The target is a Zn-ribbon domain-containing OB-fold protein from the TACK group.

Target sequence: MSIEYDGRTGKPIYIDEREFKVRYRSSLGFLEEYFRGLEEGRILAVRCMDCGARYYPPRSFCIECGSRNIRFYQLSDVGKLVTYTEINVKPQTHSDYTDYIVGVVEVDGVKLVGHVNAKFEDLKPDIDVSISVDRRDGDTYYRIIFKPLERD

Starting binder: SAEEDLQLILRFLYEEHGPREMTYEPRDRYPDRLELIVSFDDGDEMFVTWYAERIKDFTVRFN

Modelled complex:
């Protein structure tokens, strides 16, 4: 067993008789519009044009009625914070804790999950939050960020 | 439902902190919050405190 570093991500990769890093290639196809939206700071969901069911993340067919008549729509940039979770990560080999907040936000008939950029004491269920897309280093370039709106 | 919202959060945490294997251990349950310990196979721990006004009447399931 040995440790190597991925030249593109900089993350350590250990190697044994099993493939540790999964690589796969798939056509973006249906999802191309979704990812282009994220690059532009827009979050897309889909709606079934036959039964009205809505999905996030986007799906290429309706699981309610089986229709393939699916269209993208852009989500509003304000939603309602349904619930939230405080996360405290305690690394065994490092003394520093990493704390963050994860929220579930309802917007335009779907639910989003993302990071909440606020102090815990400022949060309560059912508040309005702004919704934005942020870039991150590493394997995941885009994250959804929620921020409480001022009550003015 | 509150159960569905928790499952969304748990999936998010799996994607955020994977590919490490995770084991979930329920802790105390209160009318307005649920506490979990998530243990990773490298020894890291993550303490999850979930706050929801609606959790008092549902059963948590782990897959």
């Amino acid at each position: 067993m040995s440790i190597e570093y991925d030249g593109r991500t900089g993350k350590p990769i250990y190697i044994d008789e099993r493939e540790f890093k999964v690589r796969y290639r798939s056509s973006l196809g249906f999802l191309e519009e979704y990812f282009r939206g994220l690059e532009e700071g827009r979050i897309l969901a889909v709606r079934c044009m036959d039964c009205g069911a809505r999905y996030y993340p986007p799906r290429s067919f309706c699981i309610e009625c089986g229709s393939r008549n699916i269209r993208f729509y852009q989500l509003s940039d304000v939603g309602k914070l349904v619930t939230y979770t405080e996360i405290n990560v305690k690394p065994q080999t490092h003394s520093d804790y990493t704390d963050y907040i994860v929220g579930v936000v309802e917007v335009d008939g779907v639910k989003l999950v993302g990071h909440v950029n606020a102090k815990f004491e400022d949060l309560k269920p059912d508040i309005d939050v702004s919704i934005s897309v942020d870039r991150r280093d590493g394997d995941t370039y885009y994250r959804i960020i929620f921020k409480p709106l001022e009550r003015d | 439902s509150a159960e569905e919202d928790l499952q969304l959060i748990l999936r998010f945490l799996y994607e955020e902190h994977g590919p490490r294997e995770m084991t979930y251990e329920p802790r105390d349950r209160y009318p307005d919050r649920l506490e979990l310990i998530v243990s990773f196979d490298d020894g890291d721990e993550m303490f999850v405190t979930w706050y929801a006004e609606r959790i008092k009447d549902f059963t948590v399931r782990f897959n």

All structures are computer models, and the effects on binding are predicted from them rather than measured.

How does the starting binder, the first baseline, respond to isoleucine in place of Phe12 and arginine in place of Glu16?

Result: The modelled interface deteriorates sharply, and the mutant has no reliable pose. In the baseline, helix residue Phe12 covers the target's Val102, Val113, Gly114 and His115, while Glu16 only grazes the surface. Isoleucine may be too small for that patch, but the mutations are not separated.

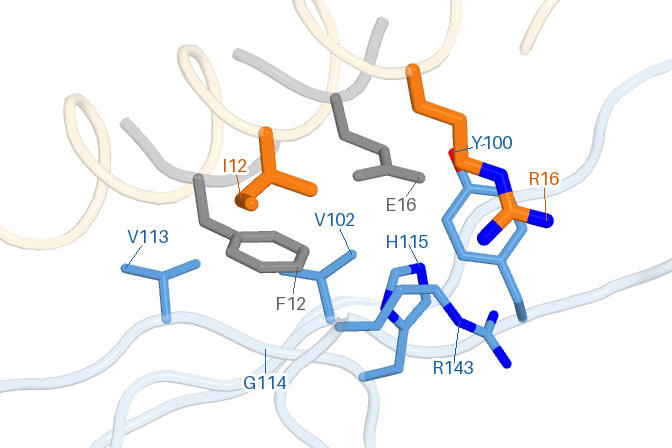
Isoleucine in place of Phe12 and arginine in place of Glu16 near Tyr100, Val102, Val113 and His115, with old side chains gray, new ones orange and target residues blue. Each close-up shows one of several predicted models, with close polar atoms joined by dashes; a bond that most other predictions lack is treated as absent in the text.

What about leucine in place of Gly43 and tyrosine in place of Met46, both on the binder's third strand?

Result: The pair is computed to be unfavorable, with no dependable placement. Baseline Met46 rests against the target's Ile87 and Val89, and Gly43 brushes its Gln92. Either bulkier replacement could crowd this edge.

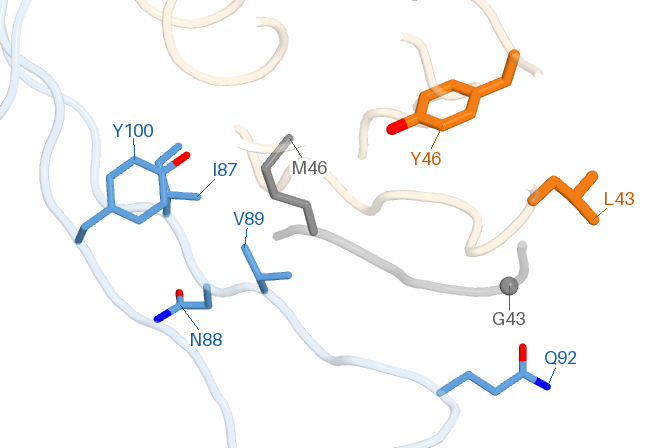
Leucine in place of Gly43 and tyrosine in place of Met46, overlaid on the baseline pose near target Ile87, Val89 and Gln92.

What happens with arginine in place of Glu16 and tyrosine in place of Phe47?

Result: The modelled interface is about as good as before. The pose shifts, and Arg16 lies against the target's Tyr100 and hydrogen-bonds to its His115. Strand residue Tyr47 keeps phenylalanine's backbone bond to target Asn88 and its contact with Lys90. Arginine is tolerated here, which casts suspicion on the earlier loss of Phe12.

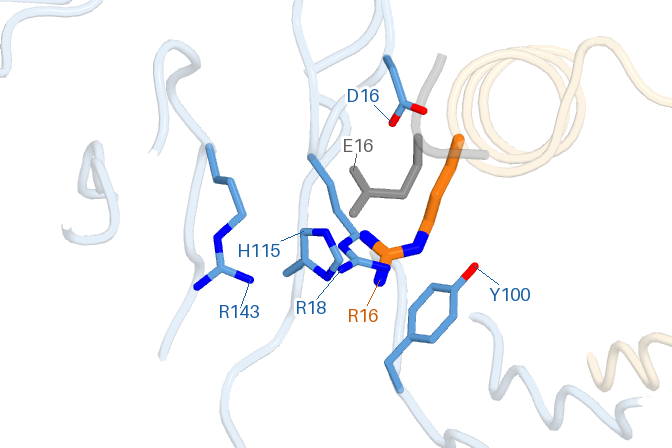
Arginine in place of Glu16, beside target Tyr100, His115 and Arg143.

How does a mutant fare with glutamate in place of Leu8 and methionine in place of Phe47?

Result: The computed effect is roughly neutral. Helix residue Leu8 contacts the target's Lys111 and Val113, whereas glutamate only skims Val113. Met47 keeps the backbone bond but leaves target Lys90. The pose shifts and the binder's Asp5 reaches target Val104, perhaps compensating.

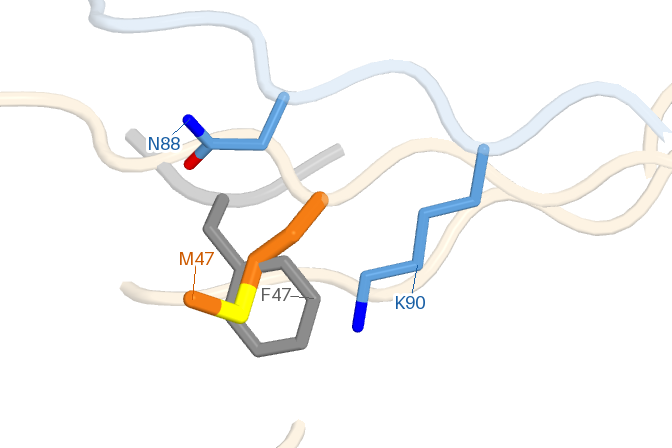
Methionine in place of Phe47, beside target Asn88 and Lys90.

What does threonine in place of Ile9 do to the helix face?

Result: The modelled interface improves greatly, and this mutant becomes the baseline. Isoleucine contacts the target's Thr85, Val102 and Val104, but threonine only Thr85. The binder's Trp50 also loses its hydrogen bond to target Thr83. These losses do not explain the gain, although a smaller, more polar residue may fit better beside Thr85.

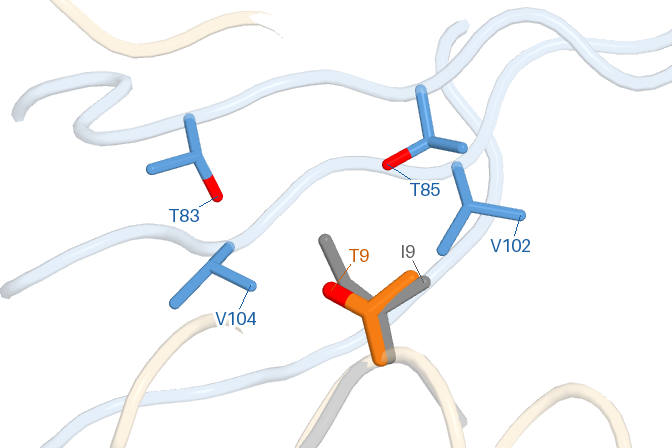
Threonine in place of Ile9, among target Thr85, Val102 and Val104.

And tyrosine in place of Thr49, on the third strand?

Result: The mutation is computed to be unfavorable. The backbone bond to the target's Glu86 persists and the ring adds packing against that residue, so the contacts leave the decline unexplained.

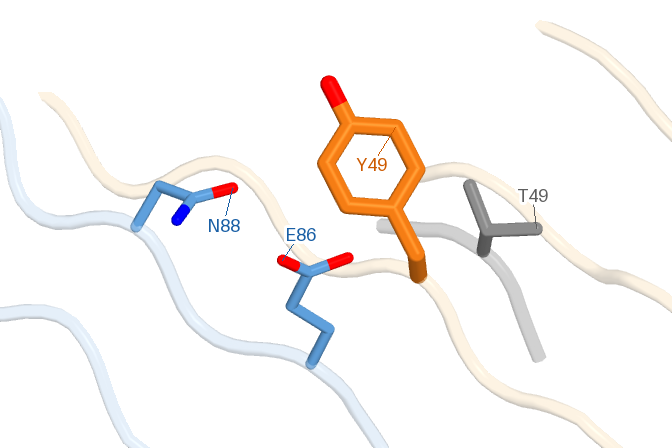
Tyrosine in place of Thr49, near target Glu86 and Asn88.

What follows from leucine in place of both Glu45 and Tyr51?

Result: The modelled interface deteriorates greatly, and no trustworthy pose emerges. In the baseline, these residues hold opposite ends of a strand pairing, through backbone bonds to the target's Lys90 and Tyr84. Tyr51 also packs against target Tyr84 and Phe120. Losing that aromatic contact could matter, but either mutation may be responsible.

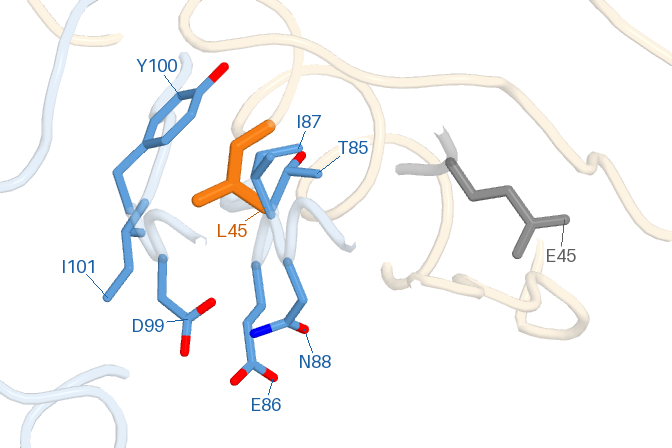
Leucine in place of Glu45, overlaid on the baseline pose near target Glu86, Ile87 and Asn88.

What is the effect of isoleucine in place of Thr9 with lysine in place of Glu53?

Result: The combination is computed to be strongly unfavorable. Ile9 regains the target's Val102 and Val104, and loop residue Lys53 turns a like-charge encounter with target Asp126 into a salt bridge. Both look attractive, but restoring isoleucine undoes a large gain, making it the likelier cause.

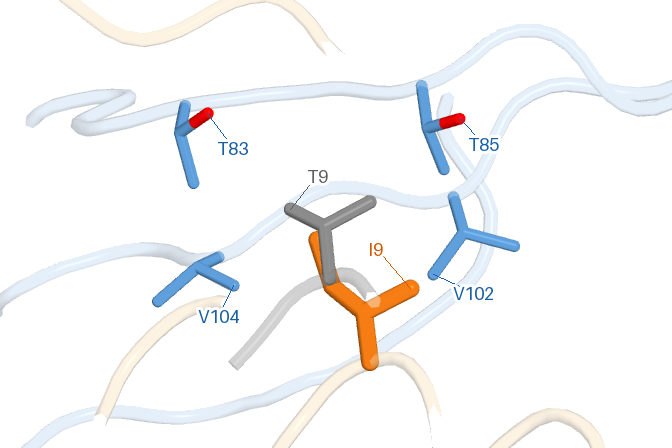
Isoleucine in place of Thr9, among target Thr85, Val102 and Val104.

How does alanine in place of Asp44 affect the third strand?

Result: The modelled interface deteriorates markedly. Aspartate sits against the target's Pro91 and hydrogen-bonds to the backbone of its Gln92. Alanine can make no side-chain hydrogen bond and hardly reaches that loop. A new bond between binder Arg20 and target Tyr97 apparently cannot compensate.

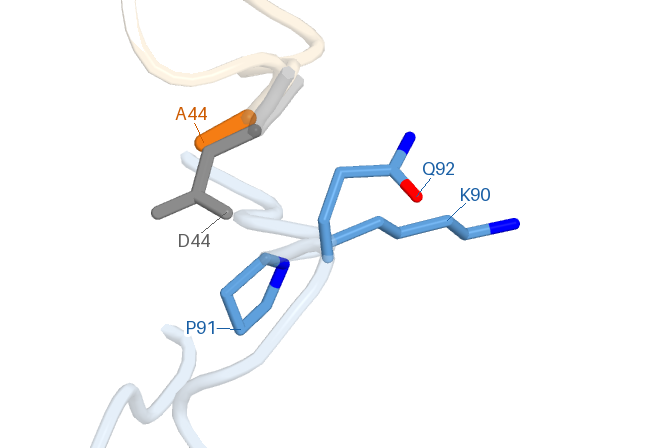
Alanine in place of Asp44, near target Lys90, Pro91 and Gln92.

What comes of histidine in place of Trp50 with lysine in place of Glu53?

Result: The modelled interface improves, and both mutations enter the baseline. Tryptophan packs against the target's Thr83 and Thr85, while the smaller histidine keeps the first contact and hydrogen-bonds to the second. Lys53 bridges to target Asp126. The binder's Asp5 also gains a hydrogen bond to Thr83, and its Thr9 reaches target Val102. Better polar matching is plausible, though neither mutation is isolated.

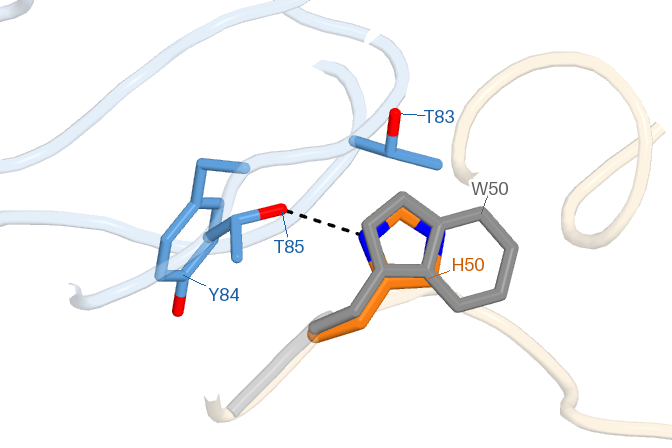
Histidine in place of Trp50, beside target Thr83, Tyr84 and Thr85.

What about histidine in place of Asp42 and valine in place of Gly43?

Result: These mutations are computed to be highly unfavorable. Neither new residue steadily touches the target, but neighboring Asp44 loses its bond to target Gln92. The turn into the third strand may depend on glycine's flexibility or on Asp42.

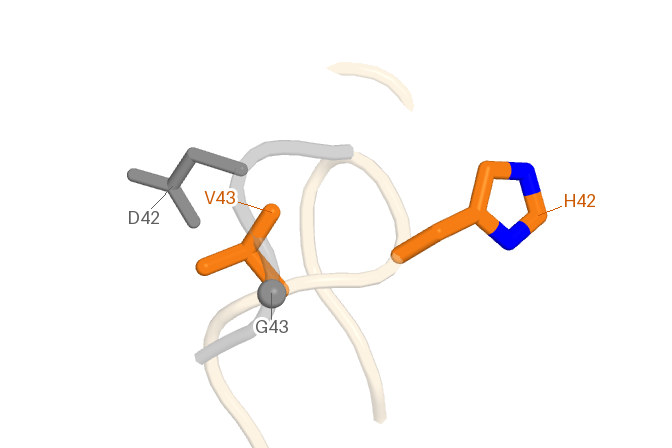
Histidine in place of Asp42 and valine in place of Gly43, with the old binder overlaid on the new pose and no target residue close enough to draw.

How does the baseline take isoleucine in place of Thr9 and proline in place of Phe47?

Result: A large deterioration appears in the modelled interface. Ile9 again touches more of the target, while binder Asp5 loses its bond to target Thr83. Pro47 retains a backbone bond to target Asn88, but binder Glu45 loses its own to Lys90. Proline lacks an amide hydrogen and may distort the strand, so both mutations are suspect.

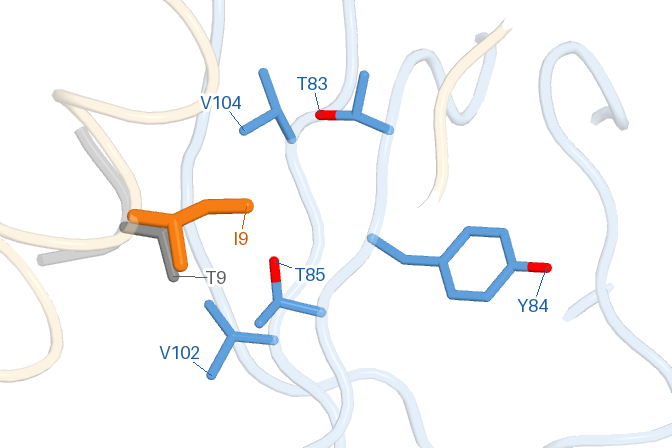
Isoleucine in place of Thr9, among target Tyr84, Thr85, Val102 and Val104.

What happens with tyrosine in place of Phe47 and isoleucine in place of Ala52?

Result: The modelled interface deteriorates. Tyr47 adds contact with the target's Lys90, and loop residue Ile52, like alanine, scarcely meets its Thr83. On the binder's helix, Asp5 loses target Thr83's hydrogen bond and Thr9 leaves Val102. Tyrosine was tolerated earlier, so bulk at 52 may be the problem.

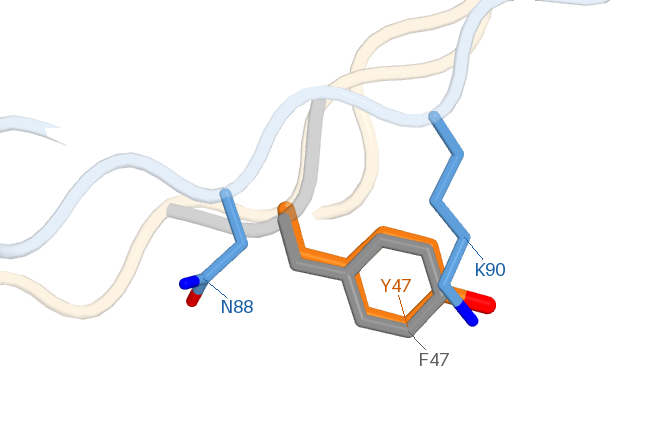
Tyrosine in place of Phe47, beside target Asn88 and Lys90.

And asparagine in place of His50 with valine in place of Tyr51?

Result: The pair is computed to be very unfavorable. Asn50 hydrogen-bonds to the target's Thr83 and Thr85, and Val51 contacts its Tyr84, Phe120 and Pro125. However, the pose shifts and binder Asp5 loses its bond to Thr83. The extra contacts may not make up for two lost rings.

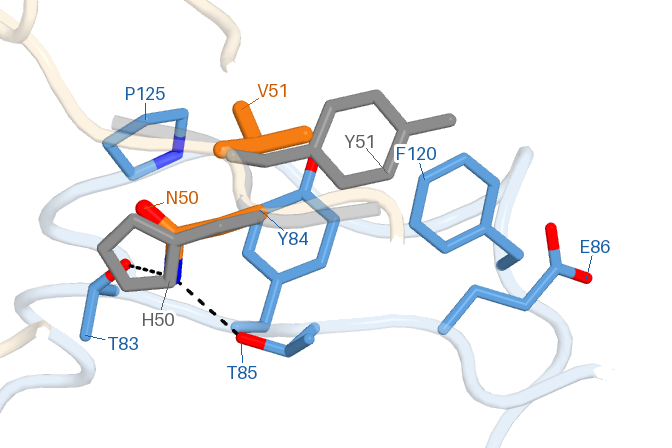
Asparagine in place of His50 and valine in place of Tyr51, near target Thr83, Tyr84, Thr85 and Phe120.

What does asparagine do in place of both Asp5 and Arg20?

Result: The modelled interface deteriorates steeply. Asn5 trades a salt bridge with the target's Lys111 for a neutral hydrogen bond and no longer bonds to its Thr83. The shorter Asn20 gives up arginine's packing and hydrogen bond with target Tyr97. Either loss could contribute.

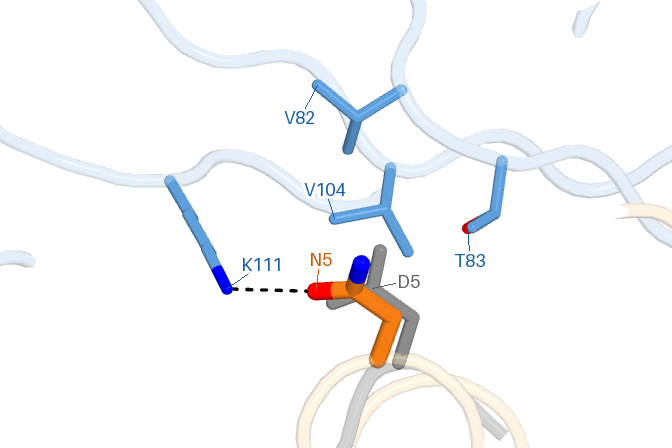
Asparagine in place of Asp5, near target Thr83, Val104 and Lys111.

What about glutamate in place of Asp5?

Result: This mutation is computed to be unfavorable. The salt bridge to the target's Lys111 survives and the longer chain reaches its Val82, but the hydrogen bond to Thr83 disappears. Aspartate's length seems to matter along with its charge.

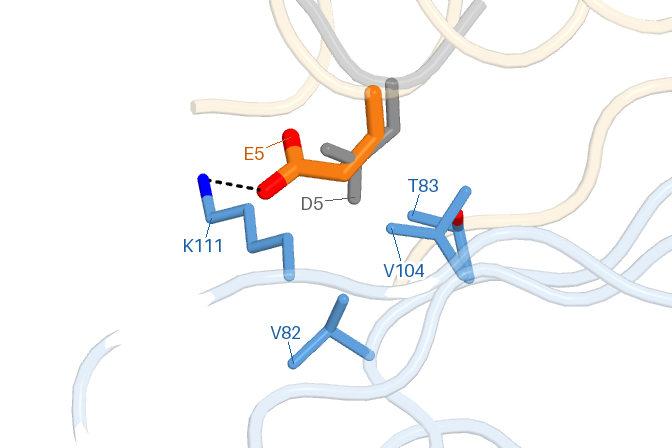
Glutamate in place of Asp5, near target Val82, Thr83 and Lys111.

How does a mutant fare with isoleucine in place of Tyr24 and leucine in place of Phe47?

Result: The modelled interface improves, and this mutant becomes the baseline. Position 24, on the binder's first strand, has no steady target contact before or after. Leu47 keeps the backbone bond to target Asn88, while binder Asp44 loses its bond to Gln92. The contacts offer no explanation for the gain.

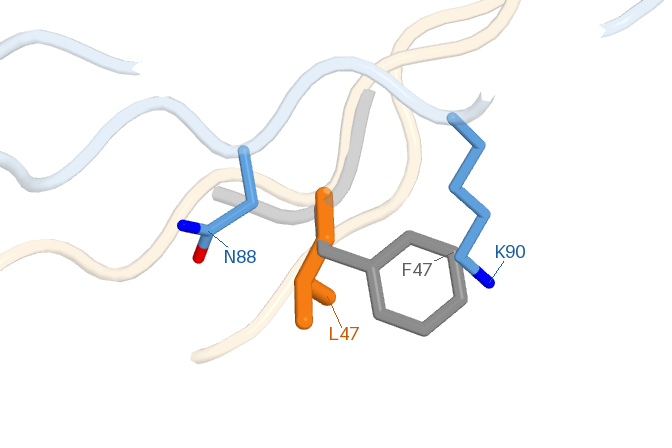
Leucine in place of Phe47, beside target Asn88 and Lys90.

That mutant is the best overall, carrying Thr9, Ile24, Leu47, His50 and Lys53. Its interface is confidently modelled and predicted to be far better than the starting one.

Final binder: SAEEDLQLTLRFLYEEHGPREMTIEPRDRYPDRLELIVSFDDGDEMLVTHYAKRIKDFTVRFN

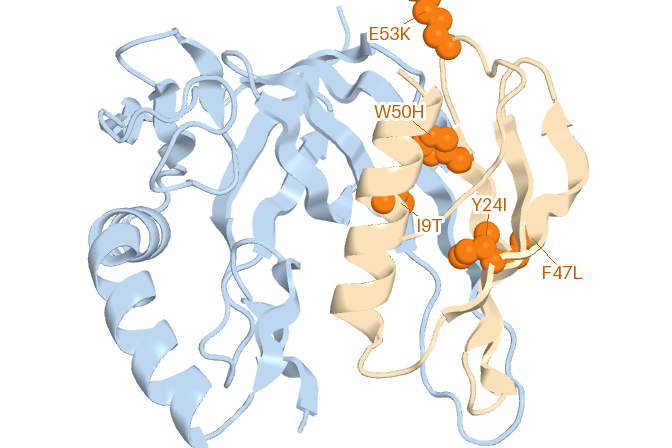
The final complex, with the target pale blue, the binder pale orange and side chains that differ from the start as orange spheres.

The predictions favor a binder that pairs a strand with the target's Tyr84 to Lys90 and lays a helix alongside. On the helix, they favor aspartate at 5 for target Thr83 and Lys111, threonine rather than isoleucine at 9, and phenylalanine at 12 over target Val102 and Val113. The binder's Leu13 and His17, never varied, meet target Tyr100.

Along the strand, the favored design keeps Gly43, Asp44, Glu45, Met46 and a small Thr49, while position 47 accepts several side chains. It has histidine at 50 between the target's threonines, tyrosine at 51 against target Tyr84 and Phe120, and lysine at 53 opposite target Asp126, though these were tested only in pairs. The models argue against lengthening Asp5 or trimming Asp44 and, less certainly, against proline in the strand or bulk at 43 and 52. More contacts alone are no guide to a better predicted interface.